Q: The target is a tetratricopeptide repeat protein from Pseudoalteromonas: MARVGRLYAKSSGREYPQDFDKARYWLDKAIEQGNTSAFYYYAKLYENGTFGKKDPVKAFEYYHQGAEAGNMTAMYFVYEGYRDGKGVAADQEKAQHVLDECAEKGGSLCSDLKRVLGNLNRNQ

The starting design is a 68-residue minibinder: MSLSKEEEKEIEAYLNLFVFIQKGKGVDPEEAENEKRDVLKIIRNKEPGSKKLAKKYKKLVEEYFKNR

Folding the sequences together gives this model.
Amino acid sequence: MARVGRLYAKSSGREYPQDFDKARYWLDKAIEQGNTSAFYYYAKLYENGTFGKKDPVKAFEYYHQGAEAGNMTAMYFVYEGYRDGKGVAADQEKAQHVLDECAEKGGSLCSDLKRVLGNLNRNQ
Amino acid sequence: MSLSKEEEKEIEAYLNLFVFIQKGKGVDPEEAENEKRDVLKIIRNKEPGSKKLAKKYKKLVEEYFKNR
């Protein structure tokens, strides 16, 4: 369902913009059924302006909901949003907190991300 | 010429992030997971070229996150 919504956004957003309602419908259904990736795809649609105008604040709100639901991709973009001030006021402490919380909750991919980011800091 | 057990555990972290990156690029999740599995098998079996292969995937992942 999230992939179907992504396909509608990719294939119709360039050629057939009237399919925005179909993208929303399938993403809403995916969210209803517990598919956390749908939050990430929704956020990308607002970030890219597929629904008309770019809306980085709504994009961040959807990334945040995806992160709260445990989606790793969404969490990366919440981290990036706080780090760079994308759709939210920049806040390095909140950025670090988001990453730490995910790893603390047993997200193995979040722990992997912390390890790699730590290695990059040591290696310049 | 083979990786230590600690190095094998570390490269698995990088391969998990490699799968994350590939899925974000639109690669079929099954293909991304299969590539991880194949690479891990080569490394865990200590096949020739395991260190070179591990270095390749570490660099791919680090380059992705270096500018993020």

How does it sit?

A: All structures and binding effects here are computed, not measured. On the binder's first helix, A13, Y14, L17 and F20 lie along a target patch that includes L109, D112, L113 and V116. From its third helix, E62 meets target L120, and F65 meets target Y76 and L113.

Q: Binder N16 hydrogen-bonds to target D112, while K25 has no steady partner. True or false: with N16E/K25S, the binder binds less well.

A: True, it is predicted to bind far less well, with no reliable placement. Glutamate may be repelled by D112, though the replacements aren't separated. The starting design stays.

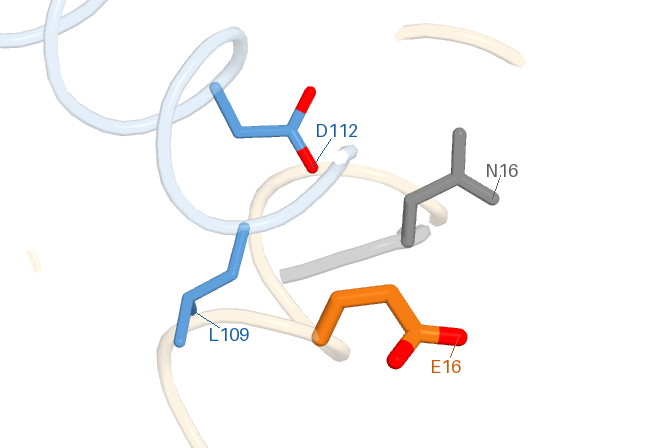
N16E is shown near target L109 and D112, with the old side chain gray, the new one orange and target residues blue. The close-ups each come from a single predicted structure, whose polar contacts are dashed; the text counts only contacts that most of the models share.

Q: Binder F20 rests on target M72, T73 and L109; loop residue D28 has no lasting contact. Does F20P/D28Q lose affinity?

A: No, it gains predicted affinity and becomes the best design so far. P20 touches target Y76 and L109, and Q28 hydrogen-bonds to target K10. The binder shifts, linking its K23 backbone, Y64 and R68 to target K44, E80 and D84, respectively. These polar contacts may outweigh some lost packing.

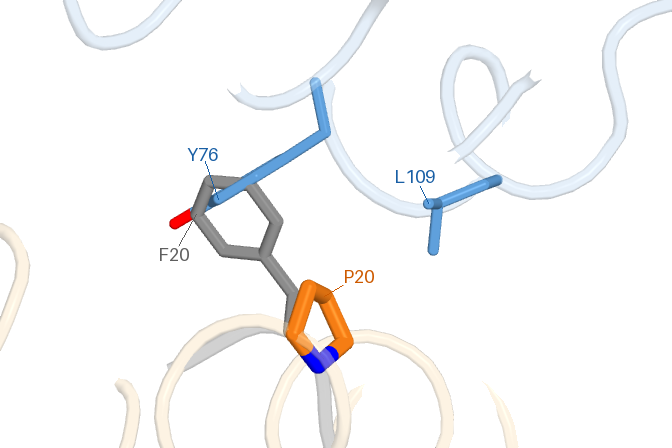
F20P is shown near target Y76 and L109, with the old binder laid onto the new pose.

Q: Binder L17 touches target L109, L113 and V116, and F65 now touches target L113, L117 and L120. Any binding penalty from L17I/F65W?

A: Yes, a large predicted penalty, and no dependable pose. Both side chains remain hydrophobic, so shape may be the problem.

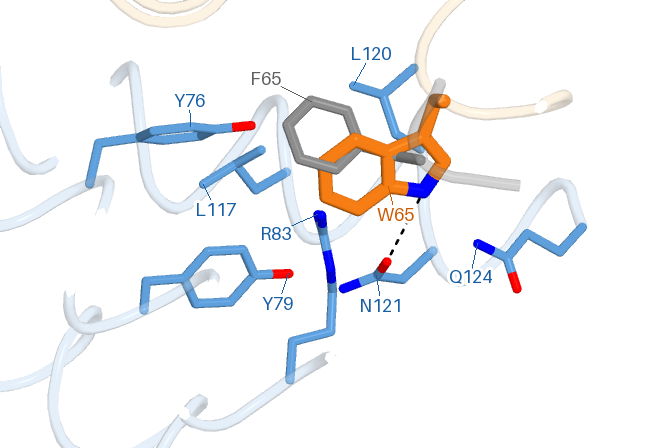
F65W is shown with target residues including Y76, R83, L117 and L120.

Q: Binder Y14 lies against target V116 and hydrogen-bonds to N119; binder Y64 bonds to target E80. Predict the outcome of Y14T/Y64D on complex formation.

A: It is predicted to be strongly disfavoured, leaving the arrangement uncertain. Threonine probably lacks tyrosine's reach, and aspartate may repel E80.

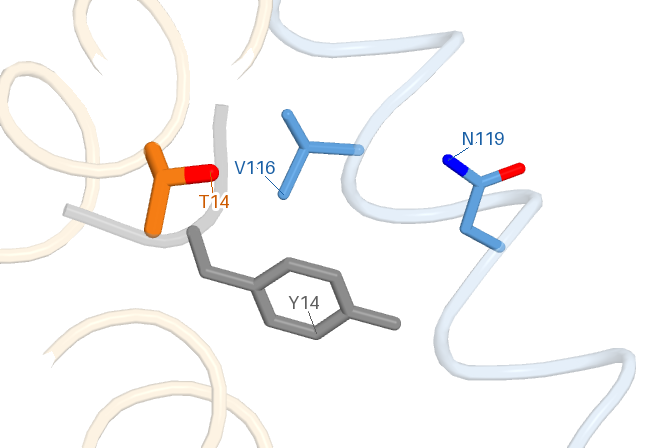
Y14T is shown beside target V116 and N119.

Q: Binder A13 sits against target D112, and Y64 bonds to target E80. Is A13N/Y64I deleterious?

A: Yes, severely in the prediction, and no trustworthy complex emerges. Asparagine may crowd D112, while isoleucine's side chain cannot hydrogen-bond.

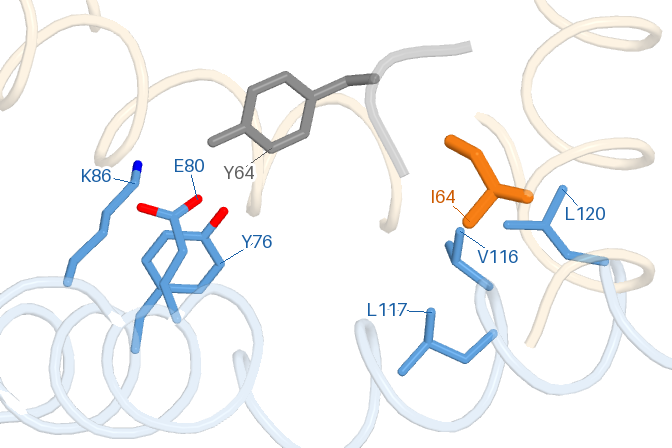
Y64I is laid onto the earlier pose, with target residues including Y76 and E80.

Q: Binder L17 contacts target L109, L113 and V116, and P20 contacts target Y76 and L109. Does L17V/P20V sacrifice binding strength?

A: No, predicted strength improves greatly, and both replacements carry forward. V17 meets target D112 and L113, V20 meets target Y76, and binder K23 gains a hydrogen bond to target T73. Removing proline may steady the helix, but neither replacement can take sole credit.

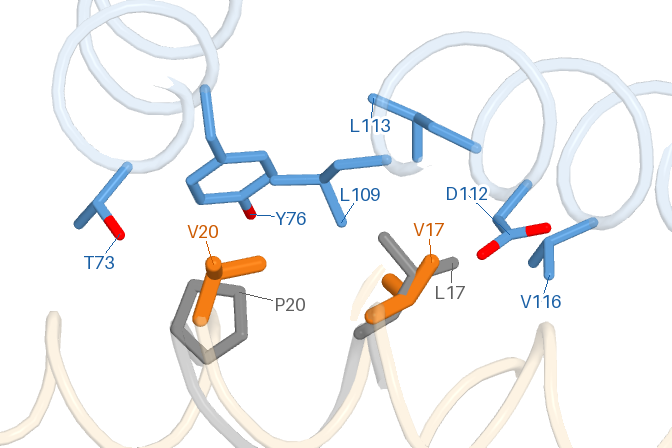
L17V/P20V is shown with target residues including Y76, D112 and L113.

Q: Binder E10 hydrogen-bonds to target N119, and A13 adjoins target D112. True or false: E10T/A13K binds less well than the best design so far.

A: True, modelled binding is far weaker. The binder sits differently, with K13 against target L120 and T10 just grazing it. Lysine may be too long for the original site.

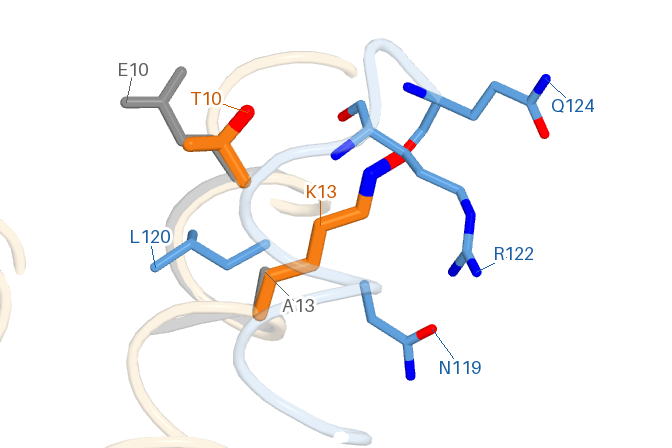
E10T/A13K is shown near target N119 and L120, with the old binder laid onto the new pose.

Q: Binder A13 touches target D112, and Y14 engages target V116 and N119. Does the A13T/Y14E mutant lose affinity?

A: Yes, much of its predicted affinity is lost. T13 fits against target D112 and R115, but E14 hardly reaches V116 or N119. Losing the ring probably outweighs packing gained elsewhere.

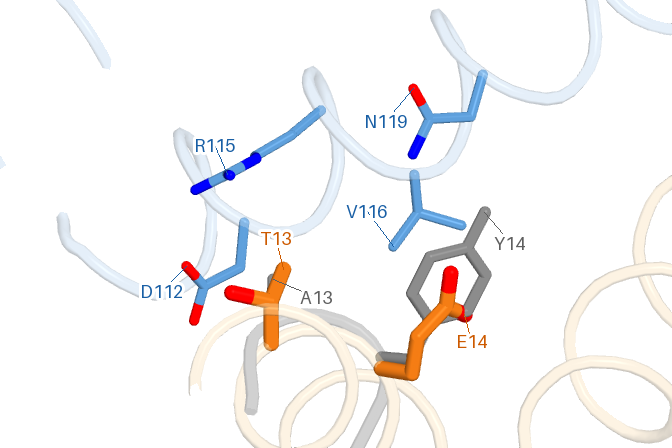
A13T/Y14E is shown with target D112, R115, V116 and N119.

Q: Binder F65 nestles against target L113 and L117, its backbone bonding to target R83; K66 leans on target L120. Any penalty from F65Y/K66G?

A: Yes, a heavy one is predicted. Y65 keeps the leucine contacts and hydrogen-bonds to target Y76, but the R83 bond disappears and G66 makes no steady contact. Glycine may also loosen the helix.

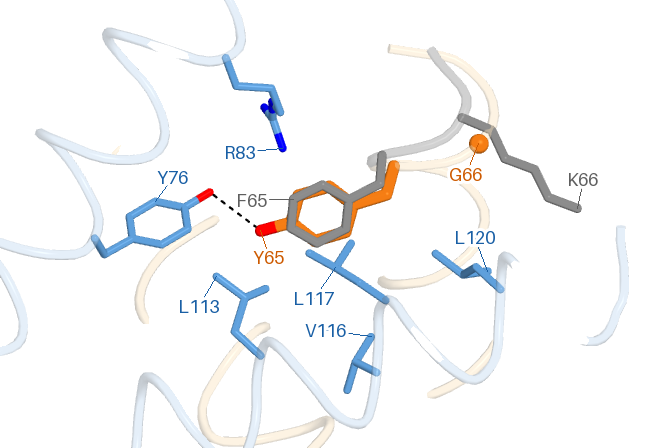
F65Y/K66G is shown with target residues including Y76, R83 and L120.

Q: Binder A13 rests on target D112, and V20 on target Y76. What does A13S/V20E do to complex formation?

A: Formation is predicted to be favoured, making this the best design so far. S13 hydrogen-bonds to target D112 and R115. E20 bonds to target T73 while lying along Y76 and L109. Both seem to add polar bonds without giving up packing.

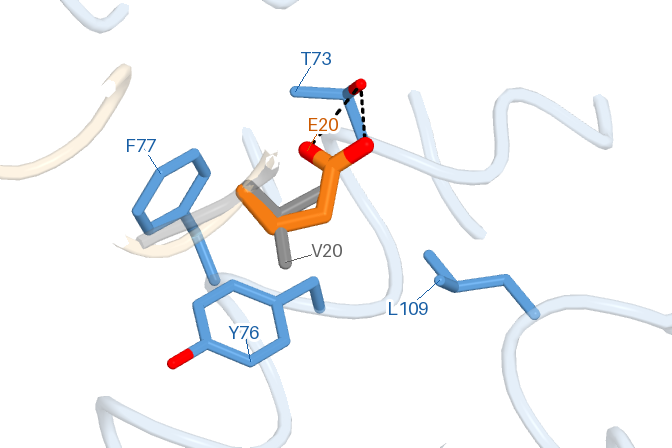
V20E is shown with target T73, Y76, F77 and L109.

Q: Binder Y14 contacts target V116 and N119, while R68 forms a salt bridge with target D84, near the like-charged R83. Is Y14V/R68Y deleterious?

A: Yes, computed binding is far worse, with no convincing pose. Valine cannot supply tyrosine's hydrogen bond, nor tyrosine arginine's charge, and either loss could matter.

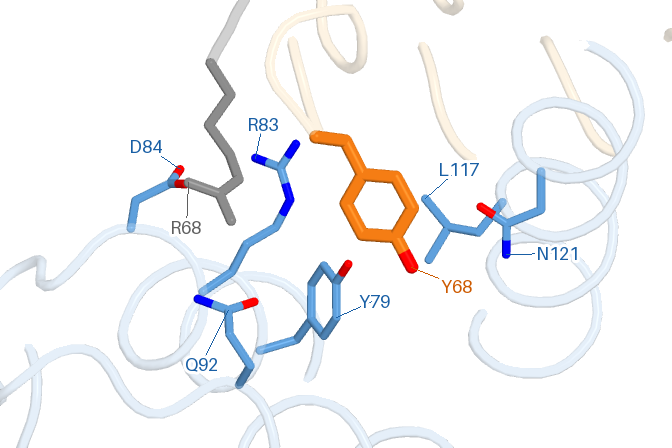
R68Y is laid onto the earlier pose, with target residues including R83 and D84.

Q: Binder E20 bonds to target T73, and R68 pairs with target D84. Does E20M/R68E sacrifice strength?

A: Yes, predicted strength falls. M20 keeps the packing without the hydrogen bond, and E68 only brushes target R83 and D84. The missing polar links are the likely cost.

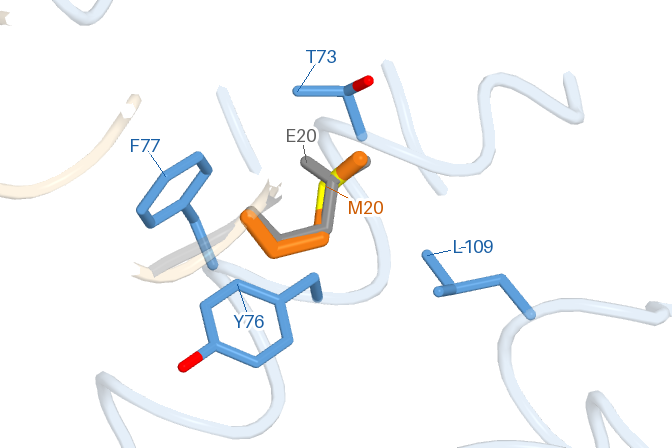
E20M is shown with target T73, Y76, F77 and L109.

Q: Binder Y64 bonds to target E80, and F65 covers target L113 and L117. True or false: Y64T/F65Q weakens binding.

A: True, and by a wide predicted margin. The binder shifts, T64 has no stable contact, and Q65 bonds to target R83 without covering the leucines. Smaller polar residues apparently cannot replace this aromatic pair.

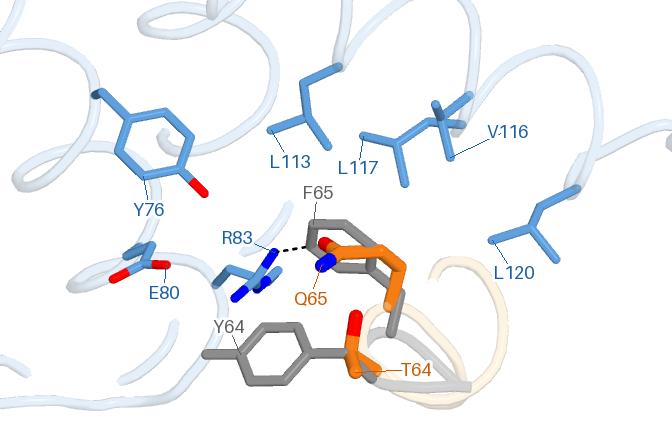
Y64T/F65Q is shown with target residues including E80, R83, L113 and L117.

Q: Binder V17 fits against target D112 and L113, while I21 skims target Y76. Does V17F/I21D lose affinity?

A: Yes, predicted affinity drops sharply, and the placement is unresolved. Phenylalanine may overfill the site, or aspartate may be costly to shield from water.

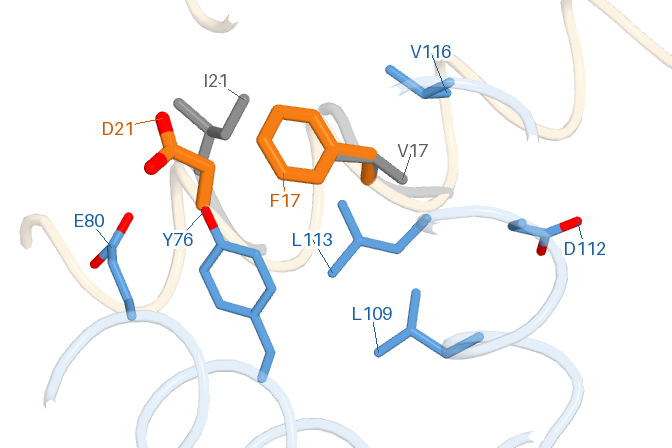
V17F/I21D is laid onto the earlier pose, with target residues including Y76, D112 and L113.

Q: Binder G24 lightly touches target K44 and F77, and F65 contacts target R83, L113 and L117. Any penalty from G24A/F65I?

A: Yes, a large one is expected. A24 meets F77, but binder K23 loses its contacts with target T73 and F77. I65 touches target L117 and L120, giving up L113 and the R83 bond. Disruption at either site could be responsible.

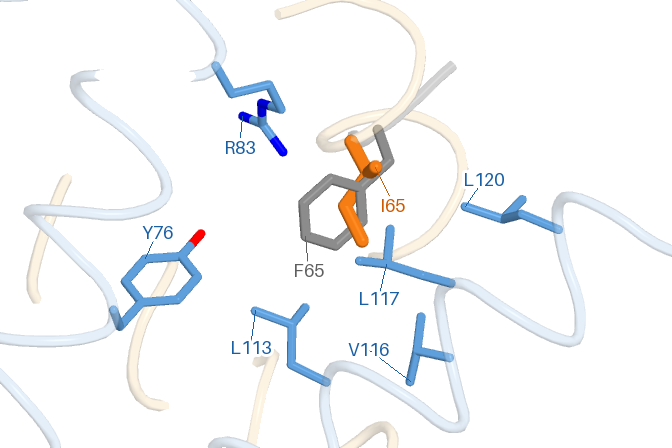
F65I is shown with target residues including R83, L113, L117 and L120.

Q: Binder Y64 reaches target E80, and F65 engages target R83, L113 and L117. Predict the outcome of Y64Q/F65W.

A: Complex formation is predicted to be strongly disfavoured. Q64 finds no steady partner. W65 spreads across target Y76, Y79, R83, L117 and L120 but loses L113 and the backbone bond to R83. Broader contact apparently fails to compensate.

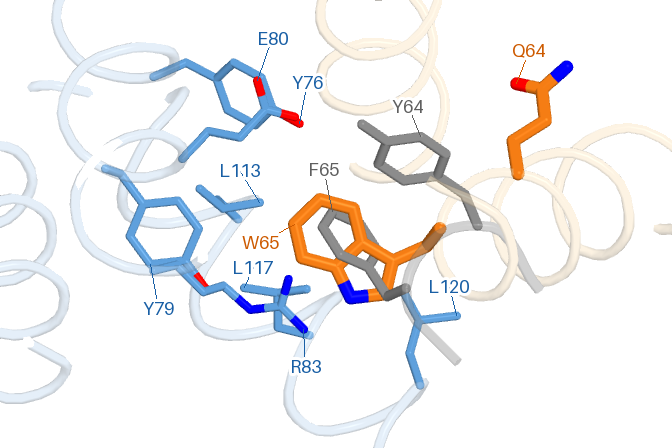
Y64Q/F65W is shown with target residues including Y76, Y79, E80 and R83.

Q: Which design is best overall?

A: The one carrying A13S/L17V/F20E/D28Q, predicted to bind far better than the start, with a confidently modelled interface: MSLSKEEEKEIESYLNVFVEIQKGKGVQPEEAENEKRDVLKIIRNKEPGSKKLAKKYKKLVEEYFKNR

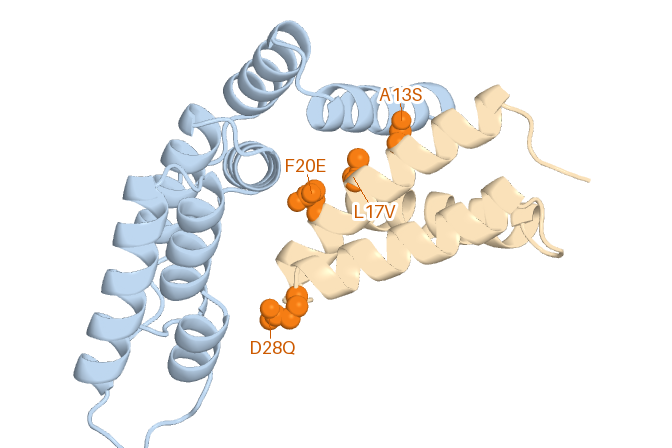
The whole final complex is shown with the target pale blue, the binder pale orange and side chains that differ from the start as orange spheres.

Q: What does this target want from a binder?

A: On the binder's first helix, the predictions favour a small hydrogen-bonding serine at 13 beside target D112 and R115, tyrosine at 14 for target V116 and N119, and compact valine at 17 against target L113. They favour keeping neutral N16 opposite target D112, and placing glutamate at 20, where it can both pack and bond to target T73.

Near the binder's end, they favour Y64 for target E80, F65 for target L113 and L117, and a positive R68 for target D84.

They argue against bulk at binder positions 13 and 17, acids facing the target's acids, and replacing the rings at 14, 64 or 65. Because the replacements come in pairs, each single-position preference remains an inference.